Side-chain changes in a minibinder against Q5JF28

The target is the protein with UniProt accession Q5JF28. Its binding site combines a helix near the start of the chain with a later helix and neighbouring loops, forming a partly hydrophobic surface bordered by charged residues. The binder is a helical miniprotein of 92 residues. All structures and binding effects described here are computed, and none has been measured.

Target sequence: MERERLIKTVEAILRGAGYRVARLDLKGSCFDLVASRLFLLLFIKATVNIDTITEEQAEDLKRLAKFFKASPLIVGLRSKSGELEEGVVYERFGIYALRPETLYDALLNNELPAVFAERGGLYVRINGELLRELREKHGYSVNELAQLLGVSRKSLLNYERGEQAVSLDVAIQLEEIFDEALAEPIDILRAKVEADLNVKPETPLEREVFERLKKLGLGLVKVKKAPFNAISTEDDIRLLTGIDERKTRSTIKRAEMVAEVGRIVNSGGVFILEKTKAEVVSEVPLIPKESLEEVKDADELIELIDKLKKEIKEKLFS

Starting binder sequence: SPEEIEELERKADELSEEIFKLLEEAHRLGNPELIEKVARLIFRAEFLYFQVEYLAAEKGDPEKLEELLREAEKLIEEARKRLEEIKKRLEK

Structure prediction before any mutation:
């Protein structure tokens, strides 16, 4: 109930800021929302307690973000330590985590956060070159300014070199002393993350399908916690690729989600099944794995997908 | 008292439903600039509601809970009035 409300709120913030949004209803997924506006793309995991995200979810969220050149975000209300603070950026597994109010300010007020939480308290990165210029302009030696701030000379030198963030208290003192904006914002909308894109197939069927797709010239990025099993890619081709043994109710729901996500990330979708007749669910073809033997390359696979979608569309409207 | 908290939780549930109804109505108008002030009021109410939920879960002060709810209700009532005014202008 509280989580569902959080997801709806985040969706509303994104739509209010002009984003196109897909919302997922998949338990255990690495993301709940994907949203795009112009060249910005966000993958968002919404969780009331940010410490409940699992390592597997976080790694897949980073894989998707890295592949699509998107910013991953965790949006929540609390941690194990208590309520998250407005305007403060937290971090879990290398992913920024923040309150919905902070997301709202970034998107609807054009006010990126600048304060982040670390062990020991709240910190701000500052423009070190500007700090040095202001110090010199006001006639302070490094020692004099360090003494005013209650920090070591070495710390102040590190601040000026951009090698160390300042505590929030020091940031406030600097703003009072110099009457200048020194804080550097945290670009939560274009975060860069590291991810290991080499993940092994989970089942014999996945391994077989991946080998067949590779023979067609497609590269594969495997994910475990998404409505699809992998992203199949070559040049401009991108396919959100699902794999199941047969069509089930779960398969249909995942195909619907793949269609929605595909619209946001400008990617096609396909499900490869061990046992099925070719059909289309929400513009996502479900094809038997044998169809991969009937095409020569990725272009022919796309042609097969397009042909199936066209045939089903004509059948429904005839 | 337990009775006060239960009544405040009931009011919070009603507010919750109203907030999402207004968000959906504002979204349907499809003009972010026109509804900007209305949307800000609705989001302010939503963020106050998150505080209500947290404070209630911590069994906090009922007077503070009631204060937060009253503030959120004011924001929602103002948002509703402004949204109705916008709708009337568009129907013209």
């Amino acid at each position: 109930m509280e989580r569902e409300r959080l997801i709806k709120t985040v969706e509303a913030i994104l739509r209010g800021a002009g984003y196109r949004v897909a919302r997922l209803d998949l338990k255990g997924s690495c993301f709940d929302l994907v949203a795009s506006r112009l060249f910005l793309l966000l993958f968002i995991k919404a969780t009331v307690n940010i410490d409940t995200i699992t390592e597997e979810q976080a790694e897949d969220l980073k894989r998707l973000a890295k592949f699509f050149k998107a910013s991953p975000l965790i949006v929540g209300l609390r941690s194990k330590s208590g309520e998250l603070e407005e305007g403060v950026v937290y971090e879990r597994f290398g992913i920024y985590a923040l309150r919905p109010e902070t997301l709202y300010d970034a998107l609807l007020n054009n006010e990126l956060p600048a304060v982040f939480a670390e062990r020991g308290g709240l910190y701000v990165r500052i423009n070190g070159e500007l700090l040095r210029e202001l110090r010199e302009k006001h006639g302070y030696s490094v020692n004099e300014l360090a003494q005013l701030l209650g920090v070591s000379r070495k710390s102040l030198l590190n601040y000026e070199r951009g090698e160390q963030a300042v505590s929030l208290d020091v940031a406030i003192q600097l703003e009072e002393i110099f009457d200048e904006a020194l804080a550097e914002p945290i670009d939560i909308l274009r975060a860069k993350v590291e991810a290991d894109l080499n993940v092994k197939p989970e089942t014999p069927l996945e391994r077989e399908v991946f080998e067949r797709l590779k023979k067609l010239g497609l590269g594969l990025v495997k994910v475990k916690k998404a409505p699809f099993n992998a992203i199949s890619t070559e040049d401009d081709i991108r396919l959100l690729t699902g794999i199941d043994e047969r069509k089930t109710r779960s398969t249909i729901k995942r195909a619907e989600m793949v269609a929605e996500v595909g619209r946001i990330v400008n990617s096609g979708g396909v499900f490869i099944l061990e046992k099925t007749k070719a059909e289309v669910v929400s513009e996502v073809p479900l094809i038997p794995k044998e169809s991969l033997e009937e095409v020569k390359d990725a272009d022919e696979l796309i042609e097969l997908i397009d042909k199936l979608k066209k045939e089903i569309k004509e059948k429904l409207f005839s | 008292s337990p009775e006060e908290i239960e009544e405040l939780e009931r009011k919070a549930d009603e507010l919750s439903e109203e907030i999402f109804k207004l968000l959906e109505e504002a979204h349907r108008l499809g003009n972010p600039e026109l509804i900007e002030k209305v949307a800000r009021l609705i989001f302010r109410a939503e963020f106050l509601y998150f505080q209500v939920e947290y404070l209630a879960a911590e069994k906090g002060d009922p007077e503070k809970l009631e204060e937060l709810l009253r503030e959120a209700e004011k924001l929602i009532e103002e948002a509703r009035k402004r949204l109705e005014e916008i709708k009337k202008r568009l129907e013209k």

In the starting design, the binder's first helix lies along the target's early helix, with S16 hydrogen bonding to target R5, F20 resting on target R5 and K8, and H27 against target R15. The binder's second helix lays F43, F47 and F50 across a patch that includes target L6, T9, A12, I13, L77, P100 and Y104. Each mutant is made from, and compared with, the template, meaning the best design so far.

The first mutant is F20→D, and its predicted binding is sharply reduced. The phenylalanine ring lies against target R5 and K8, whose long side chains offer hydrocarbon surface as well as positive charge. Aspartate matches the charge but cannot cover that surface, which may be the trouble. The mutant has no reliably modelled placement on the target, so its contacts cannot be read. The template keeps F20.

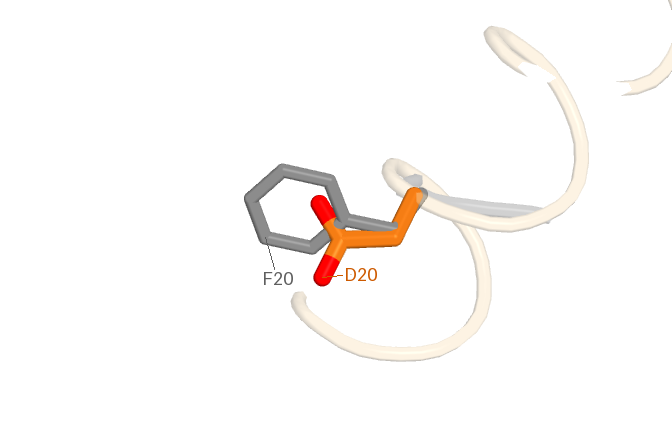
F20→D with the old binder laid onto the new pose, the old side chain gray and the new one orange; target residues, blue in these close-ups, are too distant here to be drawn. In every panel, a dashed line is a polar contact in that particular model; the text goes by what most predictions agree on, which may be fewer bonds.

With F50→Y, in the second helix, the interaction is predicted to be severely undermined. Binder F50 sits among target R5, L6, T9, L77 and P100. Tyrosine adds only a hydroxyl, but a buried hydroxyl needs both room and a hydrogen-bond partner, and this largely hydrophobic spot may not provide them. No dependable complex emerges to confirm that, and the change is dropped.

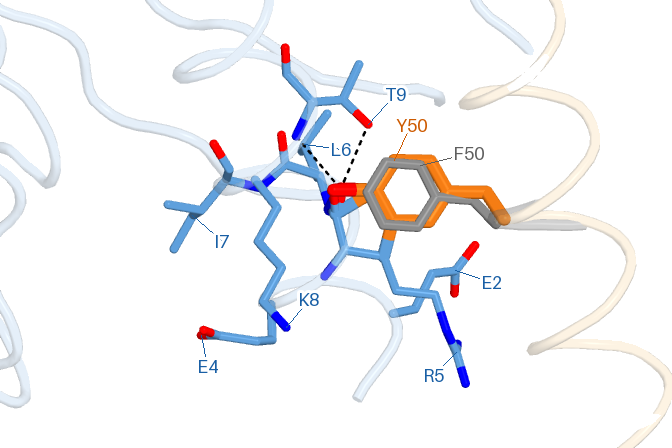
F50→Y with the old binder laid onto the new pose, shown with target residues including E2, R5, L6 and T9.

If L23→A were made in the first helix, binding would be expected to suffer greatly. Binder L23 only grazes target A12, and the alanine mutant cannot be placed with confidence, so the contacts do not explain so large a loss. Leucine may support neighbouring side chains or the packing between the binder's helices. It stays in the template.

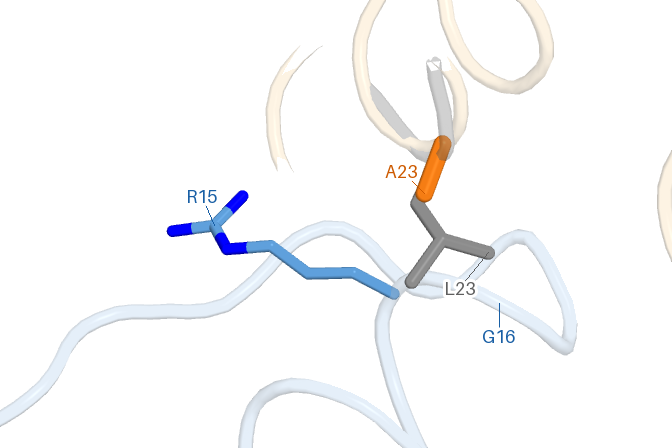
L23→A with the old binder laid onto the new pose, shown with target R15 and G16.

After E46→I + F47→K, both in the second helix, predicted binding is reduced. Binder E46 forms a salt bridge with target R5 and a hydrogen bond with target T9, whereas isoleucine keeps only the packing against T9. Binder F47 covers target I13, P100, E101 and Y104, and lysine leaves them to pair with target E86. A new salt bridge also joins binder E17 to target R5, but binder F43, Y49 and F50 lose some packing. Uncovering the hydrophobic patch is a plausible cost, although the two changes cannot be judged separately. Neither is kept.

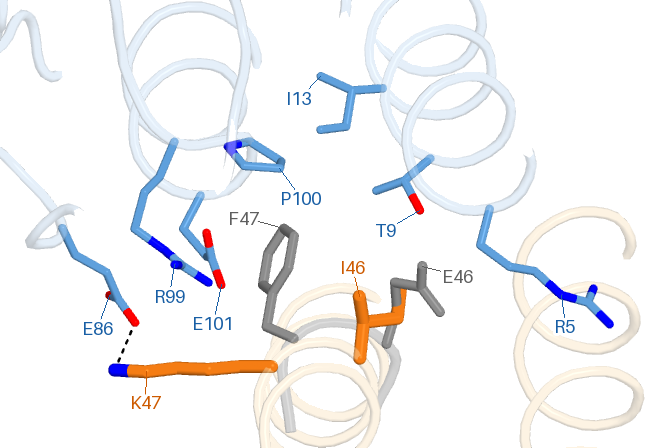
E46→I + F47→K, shown with target R5, T9, I13, E86, R99, P100 and E101.

Due to D13→N + E46→M, the modelled interaction is reinforced. In the first helix, binder D13 has no lasting contact with the target, while asparagine hydrogen bonds to target R5. Methionine at 46 gives up glutamate's polar contacts but still rests on target T9. Target R5 also gains a hydrogen bond from binder Y49 and a salt bridge with binder E53. The pair may work by supplying that arginine with other partners while putting a nonpolar side chain over the threonine. Both changes enter the template, with the credit shared.

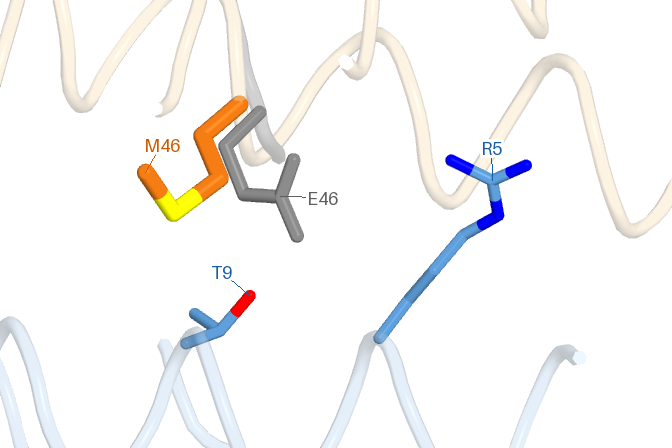
E46→M, shown with target R5 and T9.

If F47→W were made in this new template, binding would be expected to be badly compromised. Phenylalanine fits against target I13, P100, E101 and Y104, and with tryptophan there is no trustworthy bound arrangement. The larger double ring may simply not fit the space, however suitable its hydrophobic character. F47 stays.

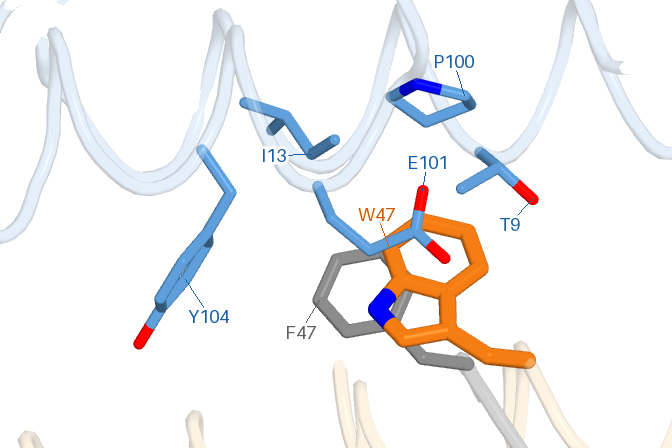
F47→W, shown with target T9, I13, P100, E101 and Y104.

Predicted binding after F20→Y is about unchanged. In this template, binder F20 rests on target K8. Tyrosine lies against both target R5 and K8 and hydrogen bonds to the R5 backbone and to target T9, while binder F43 loses touch with target L108. New hydrogen bonds need not bring a net gain, since their partners must give up bonds to water. The position appears to accept either ring, and the template retains phenylalanine.

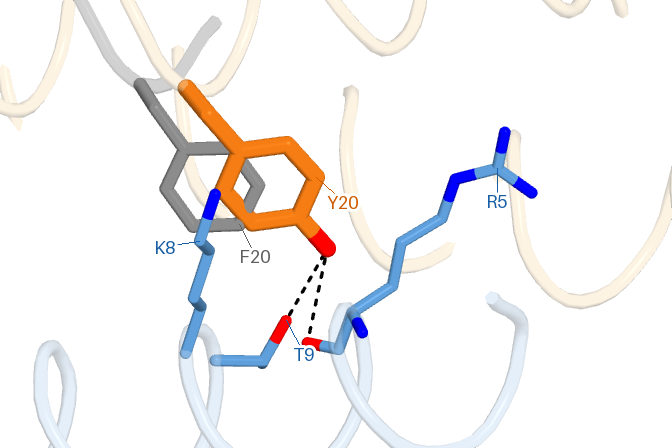
F20→Y, shown with target R5, K8 and T9.

With H27→W, the computed interaction is essentially undisturbed. Binder H27, toward the end of the first helix, now only brushes target A12 and G16. Tryptophan makes fuller contact, with target A12 and R15, and binder F50 settles against target P100. The added packing brings no clear benefit, for reasons the contacts do not reveal, and the change is not carried forward.

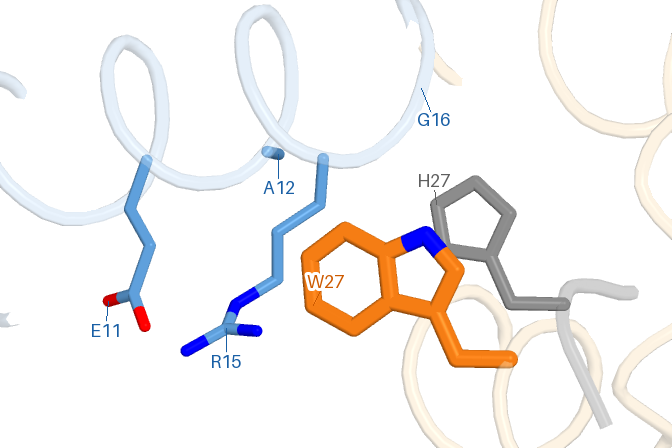
H27→W, shown with target E11, A12, R15 and G16.

If H27→Y were made instead, binding would be expected to improve. In place of histidine's light touch, tyrosine lies against target A12, R15 and G16 and hydrogen bonds to the backbone of A12 and G16. Elsewhere, binder F50 gains contact with target P100 and binder F43 loses it with target L108. Alanine and glycine leave a helix backbone accessible, so a ring tipped with a hydroxyl can both cover the surface and bond to it. That may be its advantage over tryptophan. Y27 joins the template.

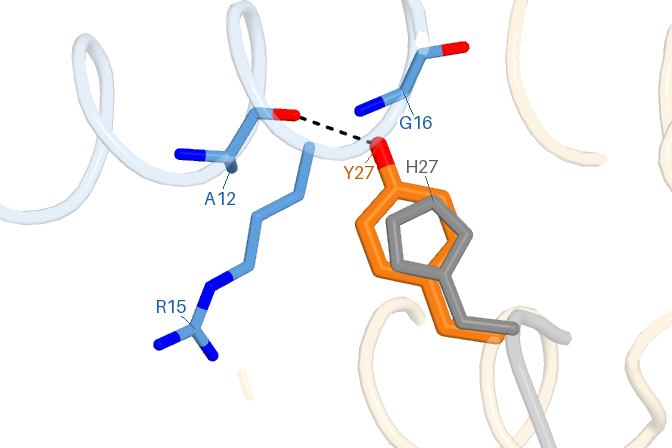
H27→Y, shown with target A12, R15 and G16.

After A57→S, in the second helix, predicted binding is slightly improved. Neither alanine nor serine keeps any regular contact with the target, so the interface offers no explanation for this small gain. S57 is carried forward.

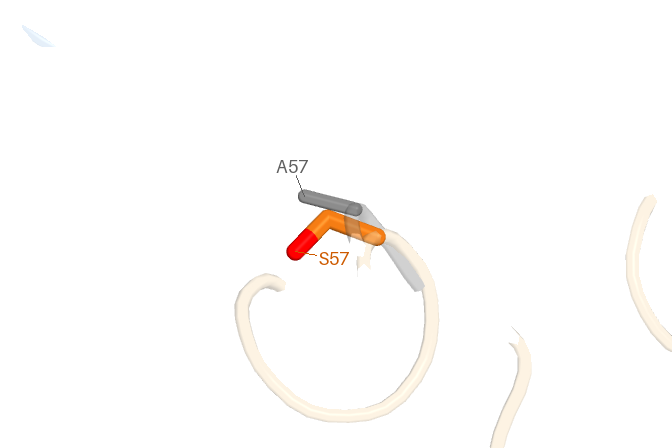
A57→S, with no target residue near enough to be drawn.

Due to E24→Q, in the first helix, the modelled interaction is undermined. Binder E24 forms a salt bridge with target R15, while glutamine, similar in size but uncharged, finds no stable partner. Binder Y27 also loses its hydrogen bond to the backbone of target G16. New packing of binder L23 on target A12 and binder F43 on target L108 apparently does not make up for these losses. The template keeps E24.

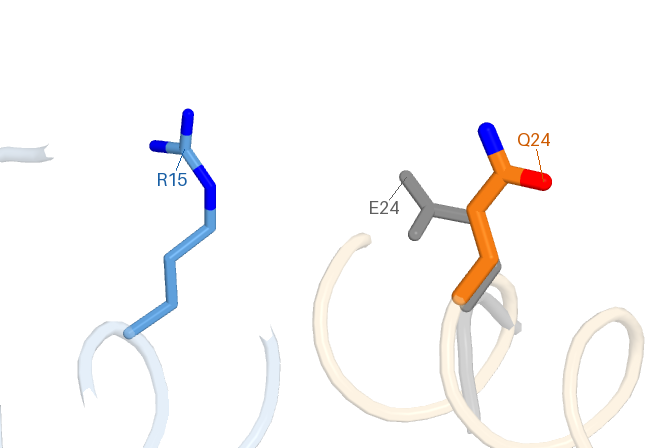
E24→Q, shown with target R15.

If M46→L + Q51→R were made in the second helix, binding would be expected to strengthen. Leucine rests on target T9 as methionine does, with a less flexible side chain. Binder Q51 has no persistent contact, while arginine just reaches target E83, E86 and R99, where the two glutamates may favor its positive charge. Binder F50 also gains contact with target E2. The gain comes even though binder E24 loses its salt bridge to target R15, and binder Y27 loses both its packing on R15 and its bond to target G16. Neither change is tested alone, and both enter the template.

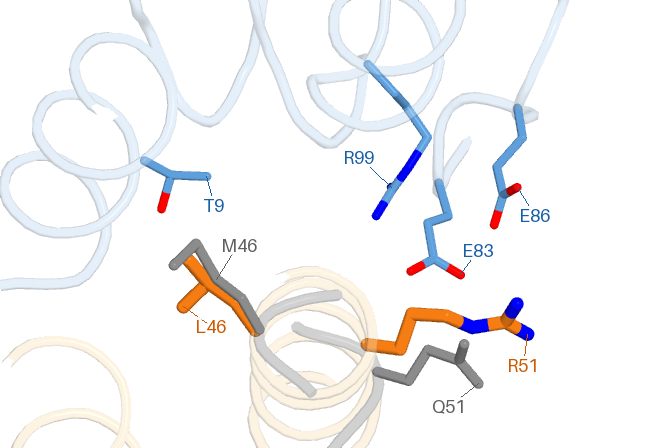
M46→L + Q51→R, shown with target T9, E83, E86 and R99.

Predicted binding after Y27→I is reduced. Tyrosine still covers target A12 and G16 and bonds to the A12 backbone, whereas isoleucine scarcely reaches A12. A shorter, branched side chain with no hydroxyl seems unable to do either job well. Y27 remains.

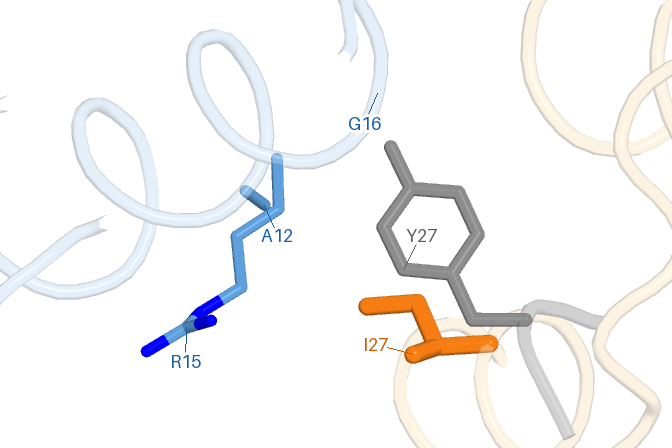
Y27→I, shown with target A12, R15 and G16.

With F20→D, now made in the current template, the computed interaction is undermined. Aspartate replaces the ring's packing on target R5 and K8 with salt bridges to both. Nearby contacts shift as well: binder S16 and L46 gain contacts with target R5 and binder N13 meets target M1, while binder Y49 loses its hydrogen bond to R5 and binder F50 leaves target E2. The loss is milder than in the starting design, perhaps because the rest of the interface now holds the binder in place. Even so, matching the charges appears to be worth less here than covering the side chains with a ring, and F20 is retained.

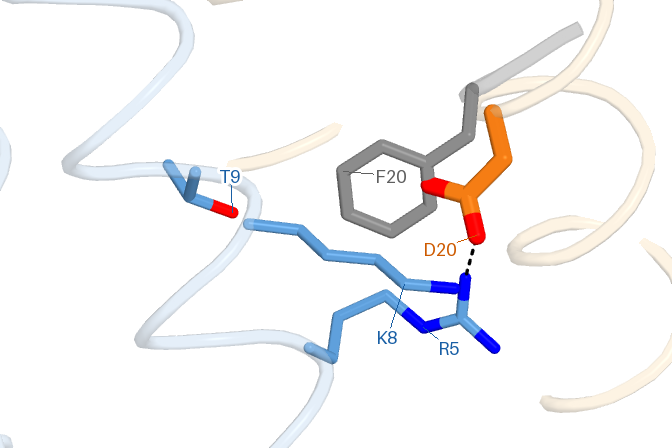
F20→D, shown with target R5, K8 and T9.

The best design of the series carries D13→N + H27→Y + E46→L + Q51→R + A57→S. It is predicted to bind far better than the starting design, and its interface is modelled with confidence.

Final binder sequence: SPEEIEELERKANELSEEIFKLLEEAYRLGNPELIEKVARLIFRALFLYFRVEYLASEKGDPEKLEELLREAEKLIEEARKRLEEIKKRLEK

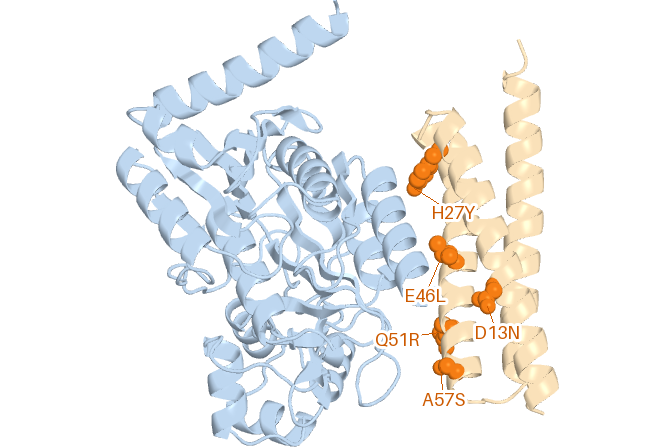
The whole final complex, with the target pale blue, the binder pale orange and the side chains that differ from the start as orange spheres.

For this target, the predictions favor an aromatic core on the binder's second helix, with F43, F47 and F50 covering the surface around target L6, T9, I13 and Y104, flanked by binder R40 on target N109 and binder Y54 on target R78 and E83. The fit seems exacting, so tryptophan at 47 and tyrosine at 50 are best avoided. On the first helix, they favor phenylalanine or tyrosine over aspartate at 20, leucine over alanine at 23, and tyrosine at 27, where it can bond to the target's backbone. Glutamate is preferred to glutamine at 24, although its salt bridge is absent from the final model.

Around that core, the predictions favor partners for target R5, supplied by binder N13, S16 and Y49. Methionine or leucine at 46, asparagine at 13 and arginine at 51 are supported only as parts of paired changes, and isoleucine at 46 with lysine at 47 is a pair to avoid. Wherever a mutant trades an interface ring for a charged side chain, predicted binding falls, even when new salt bridges form.